The starting design is a 117-residue nanobody (VHH) modelled against a cupin domain-containing protein from Streptomycetaceae.

Target sequence: MSHEPMQMQVLDVHEVEPVEVAPGITRRRLPATPRARGWMYDFAPGAQWPEEDVHEAEERYYVISGEFIDCGHRLGPGSYVVFAPGSTHRPRTETGARMLGISILTR

Starting nanobody: QLQLVESGGGLVQAGGSLRLSCTASGSSDVMGWFRQGPGKEREFVAYIDGLVGSTYYADSVKGRFTISRDNAKNTLYLQMNSLKSEDTAVYYCAADREGTFWEAEVWGKGTRVTVSS

The predicted pose of the binder on its target:
């Protein structure tokens, strides 16, 4: 009986089953709304996204642990990154790393 | 790669009902319906996230439209009841494209709904 809009959604991300989406890379999808998507990515040491990734949305990520190398930057914990719509990138890590990502839809 | 095909559009009298379908060539947990009326910009209608079972509706369709999906068939439905002339539009299905880093949306070609008075 859900006749009212949900005002708050709660997910313990640690209870979400991680899915391997590329060699050494797993993710946990977070709840989506019509305006935004979210996920948590884990990269094993030496992992790199397999090809240049192009997105139409504004995308952001926050480095939770480890270090990402992306677009010529070395990004340690606490790094907050913003990609404008249409940006490309191909993140990798030497040491292993985890990030929380958000995509903001512009449609 | 992911392809979406809408069906079920047509001509219907005001106050009537119509059920739209969208068959996807692969799975996606996040799908929705949008529409574009004559001379208007495309607008959000309804959305579903299979991870937490959330559904969202535009204010203009709340209580009249119901979104649902059949995961086994990769098919999204929109049950439209109590139709009004302002519901006249081309209705588009959208889904998240799997296999990309930031997941992009894929759109169908649309199905036309005309509500006559």
């Amino acid at each position: 009986m859900s006749h009212e809009p949900m005002q708050m959604q709660v997910l313990d991300v640690h209870e979400v089953e991680p899915v391997e989406v590329a060699p050494g890379i797993t993710r946990r999808r977070l709840p989506a709304t019509p305006r935004a998507r979210g996920w948590m990515y884990d990269f094993a040491p030496g992992a790199q996204w397999p090809e240049e990734d192009v997105h139409e949305a504004e995308e952001r990520y926050y480095v939770i642990s480890g270090e990402f190398i992306d677009c010529g930057h070395r990004l340690g914990p606490g790094s907050y990154v913003v990609f404008a719509p249409g940006s490309t990138h191909r993140p990798r890590t030497e040491t292993g790393a985890r990030m929380l990502g958000i995509s903001i839809l512009t449609r | 790669q992911l392809q979406l095909v809408e069906s079920g559009g047509g001509l219907v009298q005001a106050g009537g009902s119509l059920r739209l379908s969208c068959t996807a060539s692969g799975s996606s947990d996040v799908m929705g319906w949008f529409r574009q009326g004559p001379g208007k910009e495309r607008e959000f209608v309804a959305y579903i996230d299979g991870l937490v079972g959330s559904t969202y509706y535009a204010d203009s369709v709340k209580g009249r439209f119901t979104i649902s999906r059949d995961n086994a068939k990769n098919t999204l439905y929109l049950q439209m009841n109590s139709l009004k002339s302002e519901d006249t539009a081309v209705y588009y299905c959208a889904a998240d494209r799997e296999g990309t880093f930031w997941e992009a949306e894929v759109w169908g070609k649309g199905t036309r709904v005309t509500v006559s008075s």

Numbering runs sequentially along each chain and follows no antibody scheme. The binder's F101 and W102 sit in a pocket lined largely by the target's strands. Its acidic D49, D96, E103 and E105 pair with target arginines, while its F44, Y47 and Y56 lie against the target loop around P34. All structures and binding effects here come from computation, not experiment. Each mutant is built from, and compared with, the best design so far, called the reference.

## V30L

Q: Binder V30 rests against target A32. How is V30L expected to bind relative to the reference?

A: Likely comparably, so the reference stays. Leucine keeps A32 and reaches target R29 and R37, but binder Y56 loses its hydrogen bond to target Q9. The gains and losses may cancel.

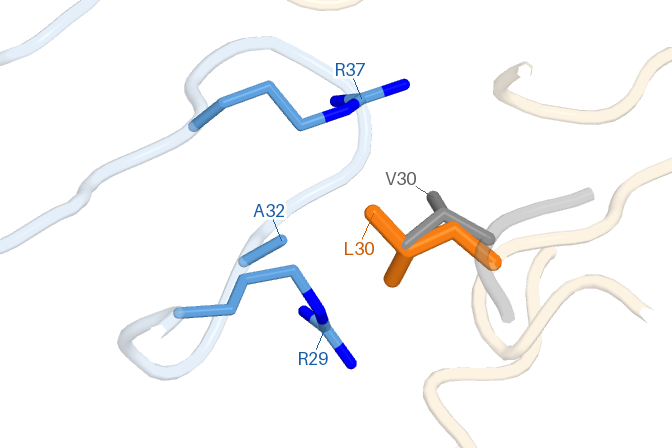
V30L beside target R29, A32 and R37, with the old side chain gray, the new one orange and target residues blue. Each close-up shows one of several predicted models, with close polar atoms joined by dashes; some don't hold up in repeat predictions, and the text doesn't count them.

## Y56R

Q: Binder Y56 hydrogen-bonds to target Q9 and lies against T33 and P34. Is predicted binding weaker or stronger with Y56R?

A: Much weaker. The mutant cannot be placed reliably on the target. Arginine probably makes a poor substitute for a flat ring against proline, and it brings positive charge to an arginine-rich surface.

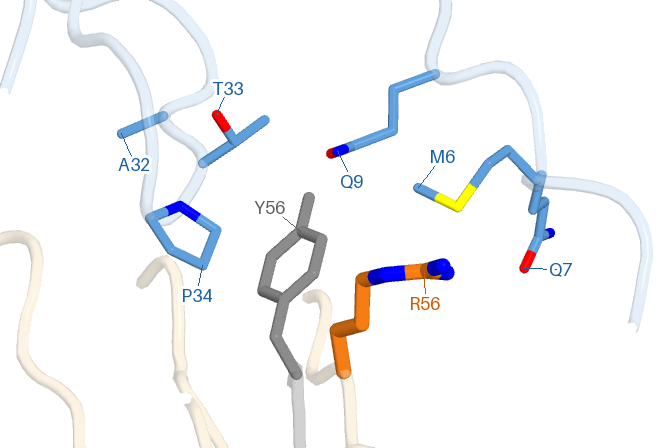
Y56R with target Q9, T33 and P34.

## E105D

Q: Binder E105 forms salt bridges with target R37 and R107. If E105D is introduced, is binding predicted to drop?

A: Yes, it is predicted to drop sharply, and no dependable binding arrangement emerges. Aspartate keeps the charge but is one carbon shorter, which suggests that reach matters here.

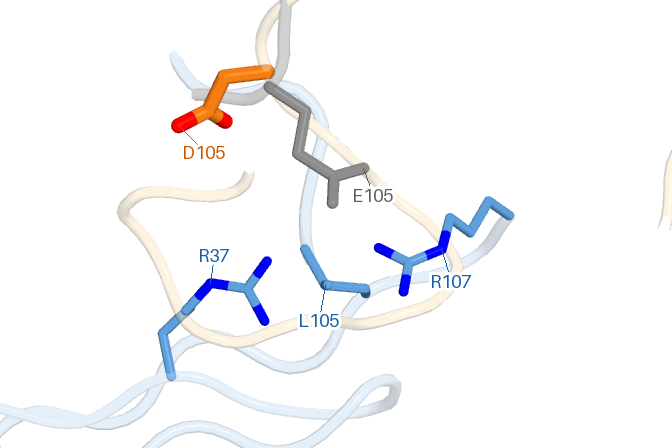
E105D laid onto the reference's pose, with target R37, L105 and R107.

## E105Q

Q: E105Q puts a neutral amide in place of that same acid facing target R37 and R107. Would it leave the target more firmly bound?

A: No, far less firmly in the prediction, which leaves the binder's position uncertain. Glutamine has the length but cannot form salt bridges. Together with E105D, this implies that the position needs both charge and reach.

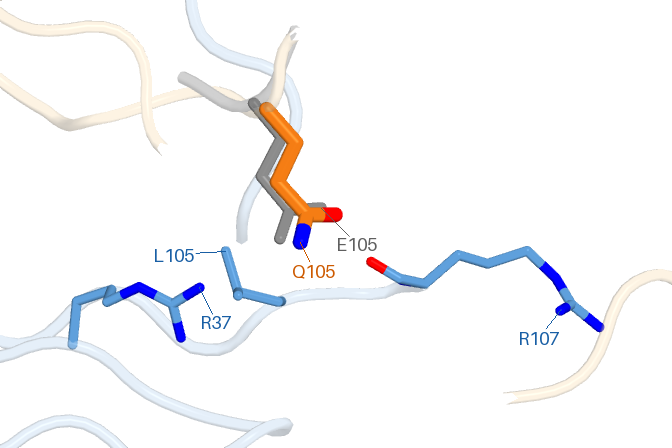
E105Q near target R37, L105 and R107.

## Y47V

Q: Binder Y47 touches target T33, P34 and R37, and hydrogen-bonds to the arginine. Would Y47V be expected to raise or lower binding?

A: Lower it greatly, most likely. There is no trustworthy complex to inspect, but a short, branched valine presumably cannot cover the loop as the ring does, and it has no hydroxyl to offer R37.

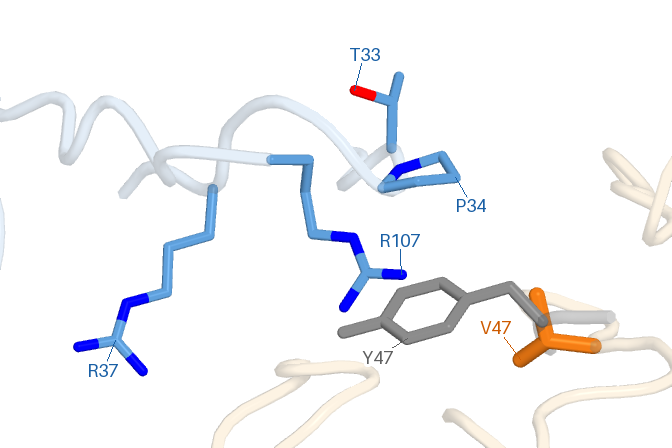
Y47V with target T33, P34, R37 and R107.

## E103F

Q: Binder E103 leans on target R27 and forms a salt bridge with it. Is modelled binding enhanced by E103F?

A: Yes, enhanced, and this mutant becomes the reference. Phenylalanine settles against target R37 and L105, and its backbone hydrogen-bonds to target S103. Covering leucine and the arginine's hydrocarbon stem seems to outweigh losing both the old salt bridge and the one between binder E105 and target R37.

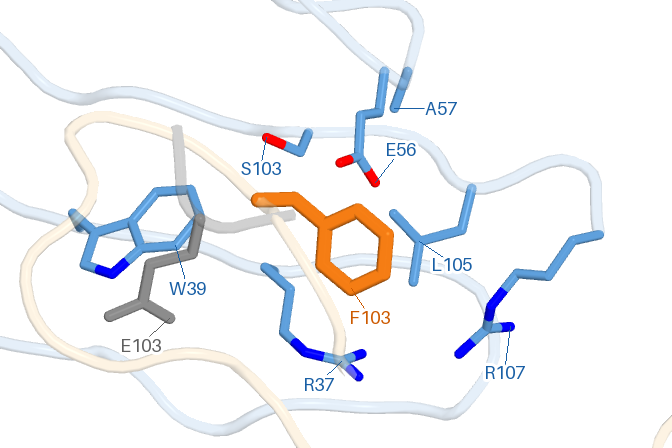
E103F among target R37, W39, S103 and L105.

## S54R

Q: Binder S54 hydrogen-bonds to target Q9. What is the expected effect of S54R on binding?

A: It is likely to be severely impaired relative to the reference, with no convincing fit found. Arginine may be too long to keep serine's close hydrogen bond, and its charge may also be unwelcome.

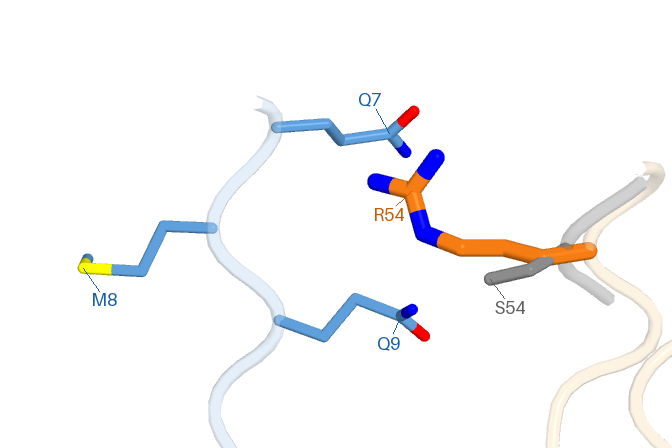
S54R overlaid on the reference's pose, with target Q7, M8 and Q9.

## W102F

Q: Binder W102 contacts target W39, H55, E59, Y61, H89, M99 and G101, with a hydrogen bond to H89. Weaker or stronger: the binder with W102F?

A: Stronger, by prediction, so W102F joins E103F in the reference. Phenylalanine gives up the histidines, keeps the other contacts and adds target Y41. Next door, binder F103 gains a backbone hydrogen bond to target E59, and binder A104 meets target E56. The smaller ring may let the whole loop seat better.

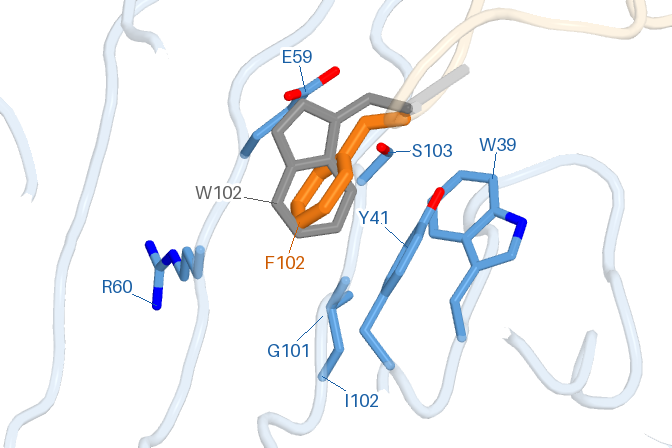
W102F with target W39, Y41, E59 and G101.

## F102V

Q: Binder F102 now nestles among target W39, Y41, E59, Y61, M99 and G101. Assuming F102V is introduced, is binding predicted to fall?

A: Yes, it is predicted to fall steeply. Valine loses all these neighbours and touches only target E52, while binder F101 loses contact with target R27 and P91. Valine is probably too small to fill this aromatic pocket.

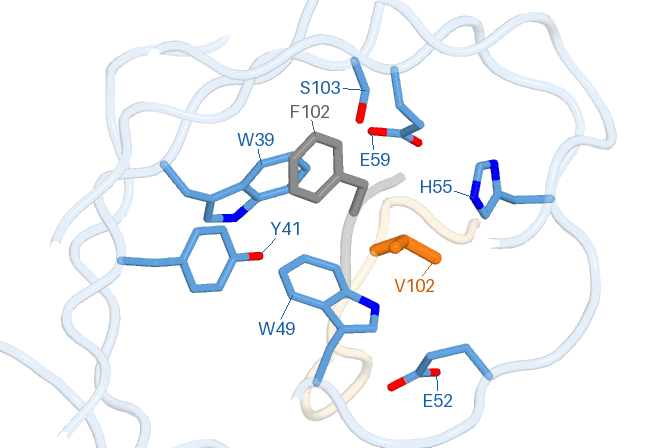
F102V with target W39, Y41, E52 and E59.

## D49N

Q: Binder D49 forms a salt bridge with target R29 and hydrogen-bonds to the backbone of A32. Does D49N hold the target more firmly than the reference does?

A: No, the computed hold is far weaker, and the mutant's placement is unresolved. Asparagine is nearly the same size and can still hydrogen-bond, so losing the charge opposite R29 is the likely cause.

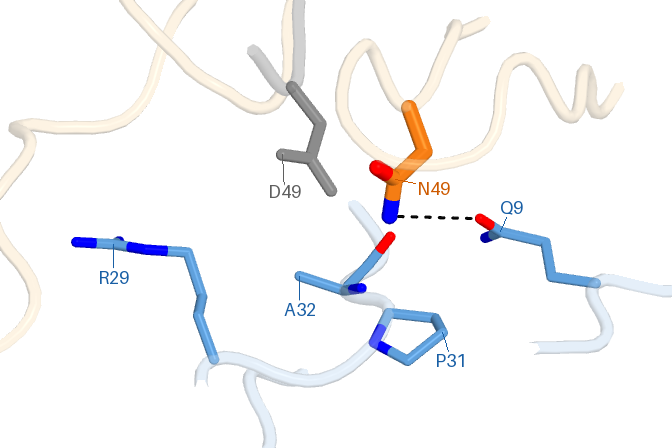
D49N beside target R29, P31 and A32.

## D96R

Q: Binder D96 sits against target R37 in a salt bridge. Should D96R be expected to raise or lower binding?

A: Most likely lower it, by a wide margin. No credible bound arrangement is found. Reversing the charge presumably turns attraction to R37 into repulsion, and the added bulk may crowd the site.

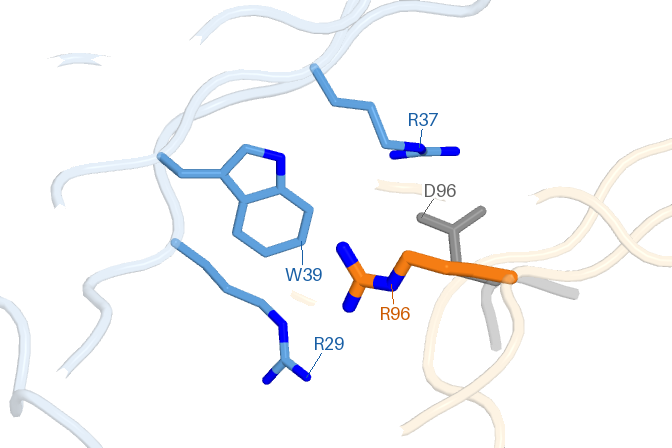
D96R with target R29, R37 and W39.

## S54T

Q: Binder S54 still hydrogen-bonds to target Q9. Does S54T, which adds a methyl group, enhance predicted binding?

A: Yes, and the substitution is carried forward with W102F/E103F. Threonine keeps the bond to Q9, while some contacts disappear elsewhere, including binder K62's salt bridge with target E4 and binder F102's contact with target G101. The contacts do not explain the improvement, though branching might steady the hydroxyl.

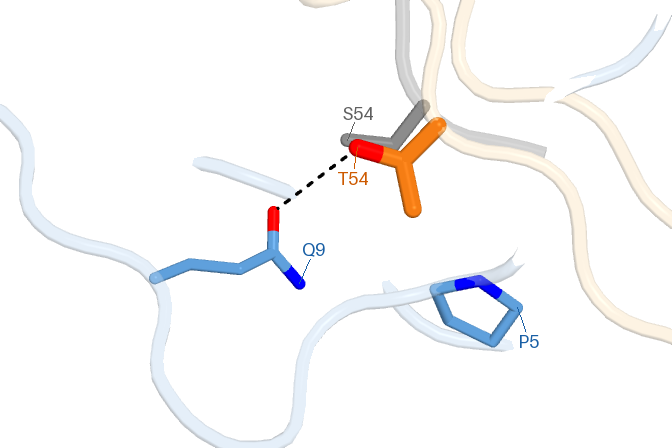
S54T near target P5 and Q9.

## F101L

Q: Binder F101 is surrounded by target Y41, F43, W49, D53, H89, P91 and M99, and its backbone hydrogen-bonds to R27 and Y41. What binding outcome is expected for F101L?

A: Likely a large loss relative to the reference. Leucine retains Y41, W49, D53 and P91 but no longer reaches F43, H89 or M99, and the backbone bond to R27 gives way to one with D53. A broad ring appears necessary to span this pocket.

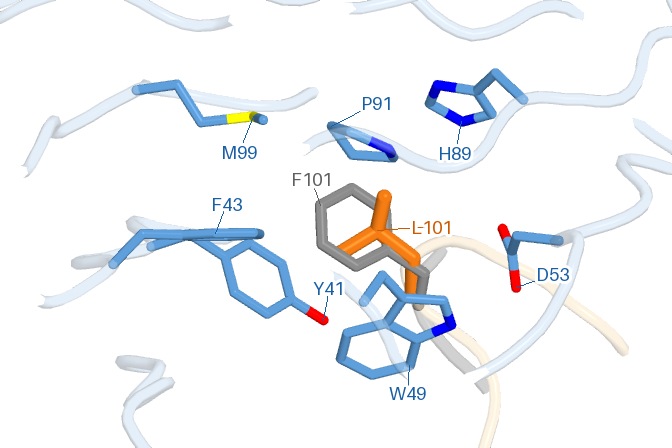
F101L among target Y41, F43, W49, H89 and M99.

## F102Y

Q: In the current reference, binder F102 touches target W39, E59 and Y61. Is the modelled interaction weaker or stronger with F102Y?

A: Far weaker. Tyrosine keeps E59 but trades W39 and Y61 for target H55 and H89, hydrogen-bonding to H89 as tryptophan does in earlier designs. Binder F101 also loses target D53 and H89. The hydroxyl may draw the ring away from its aromatic partners and disturb its neighbour, a cost that new polar contacts elsewhere do not appear to repay.

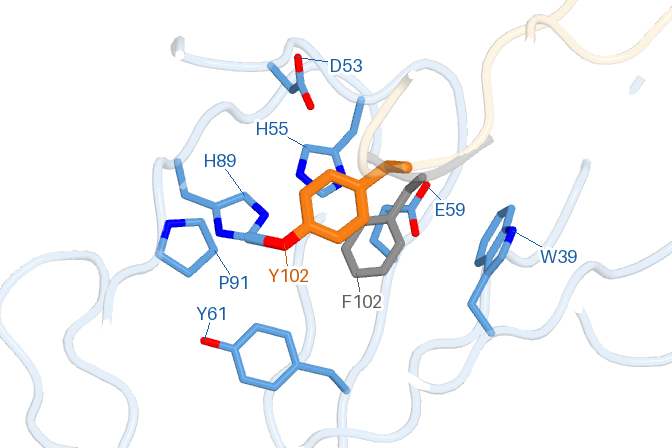
F102Y with target W39, H55, E59, Y61 and H89.

## G99L

Q: Binder G99 only grazes target W49. Suppose G99L is made: is binding predicted to decline?

A: Yes, it is predicted to decline. Leucine finds target V21, but the binder loses R97's salt bridge to target E56 and the backbone bonds from F101 and F103 to target Y41 and E59, respectively. Other hydrogen bonds form, suggesting a rearranged loop. Glycine may allow a backbone shape that leucine resists.

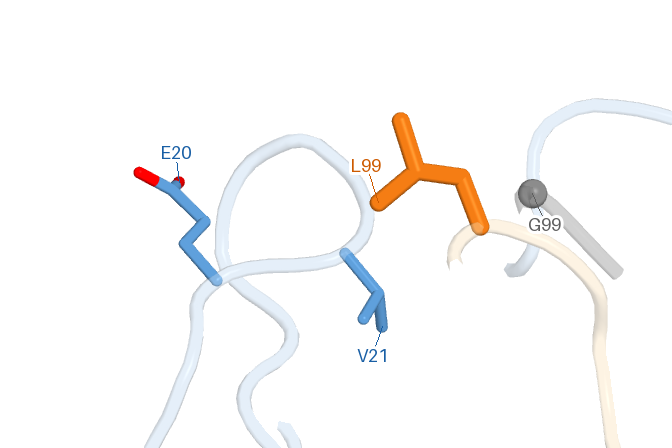
G99L beside target E20 and V21.

## F103W

Q: Binder F103 lies against target R37 and L105, with a backbone hydrogen bond to E59. Would F103W leave the target more firmly bound?

A: No, much less firmly, according to the prediction. Tryptophan keeps R37 and L105 and adds target W39, E56, A57 and R107, while its backbone bond moves to target S103. However, binder R97 and E105 both lose their polar links to target E56. The larger ring probably gains its contacts by displacing more useful ones.

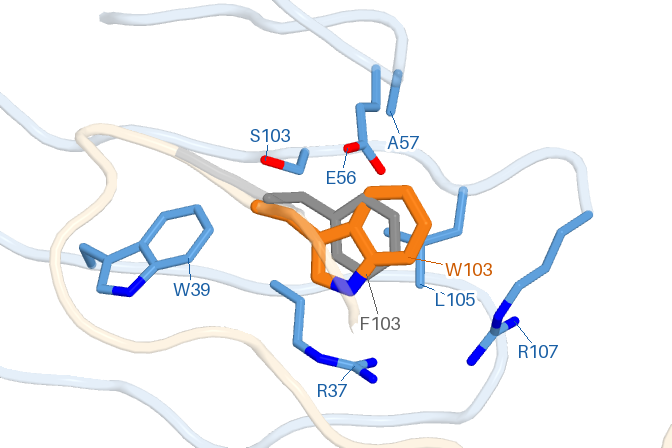
F103W among target R37, W39, E56, L105 and R107.

## What the predictions favor

The best design overall is S54T/W102F/E103F. It is predicted to bind far better than the starting nanobody, although its modelled interface is only moderately certain.

Final nanobody: QLQLVESGGGLVQAGGSLRLSCTASGSSDVMGWFRQGPGKEREFVAYIDGLVGTTYYADSVKGRFTISRDNAKNTLYLQMNSLKSEDTAVYYCAADREGTFFFAEVWGKGTRVTVSS

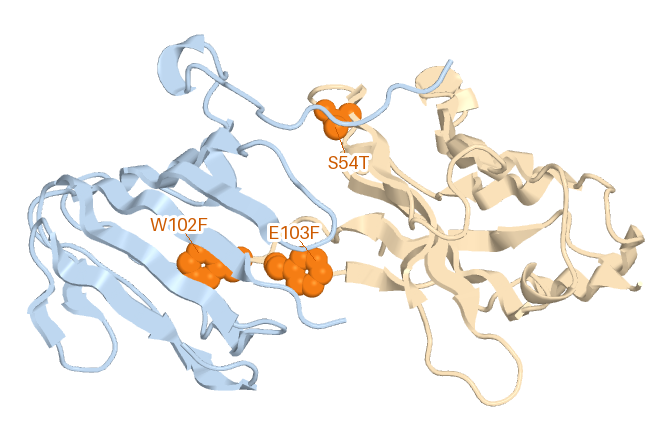
The whole final complex, with the target pale blue, the binder pale orange and the S54T/W102F/E103F side chains as orange spheres.

The predictions favor a core of phenylalanines at binder positions 101 to 103. F101 spans the pocket around target Y41, F43 and W49, F102 meets target W39 and Y61, and F103 covers target R37 and L105. Fit seems to matter more than size or added contacts: leucine at 101, valine or tyrosine at 102 and tryptophan at 103 all fare much worse. Glycine is preferred to leucine at nearby position 99.

Around that core, they favor acids facing the target's arginines, with binder D49 opposite R29, D96 opposite R37 and E105 opposite R107. They also favor tyrosines at binder positions 47 and 56 against the target's T33 and P34, and a small hydroxyl-bearing residue at 54, preferably threonine, for target Q9. Binder position 30 accepts valine or leucine. The changes to avoid are neutralizing or reversing those acids, shortening E105, giving up the aromatic rings, and placing arginine at 54, 56 or 96.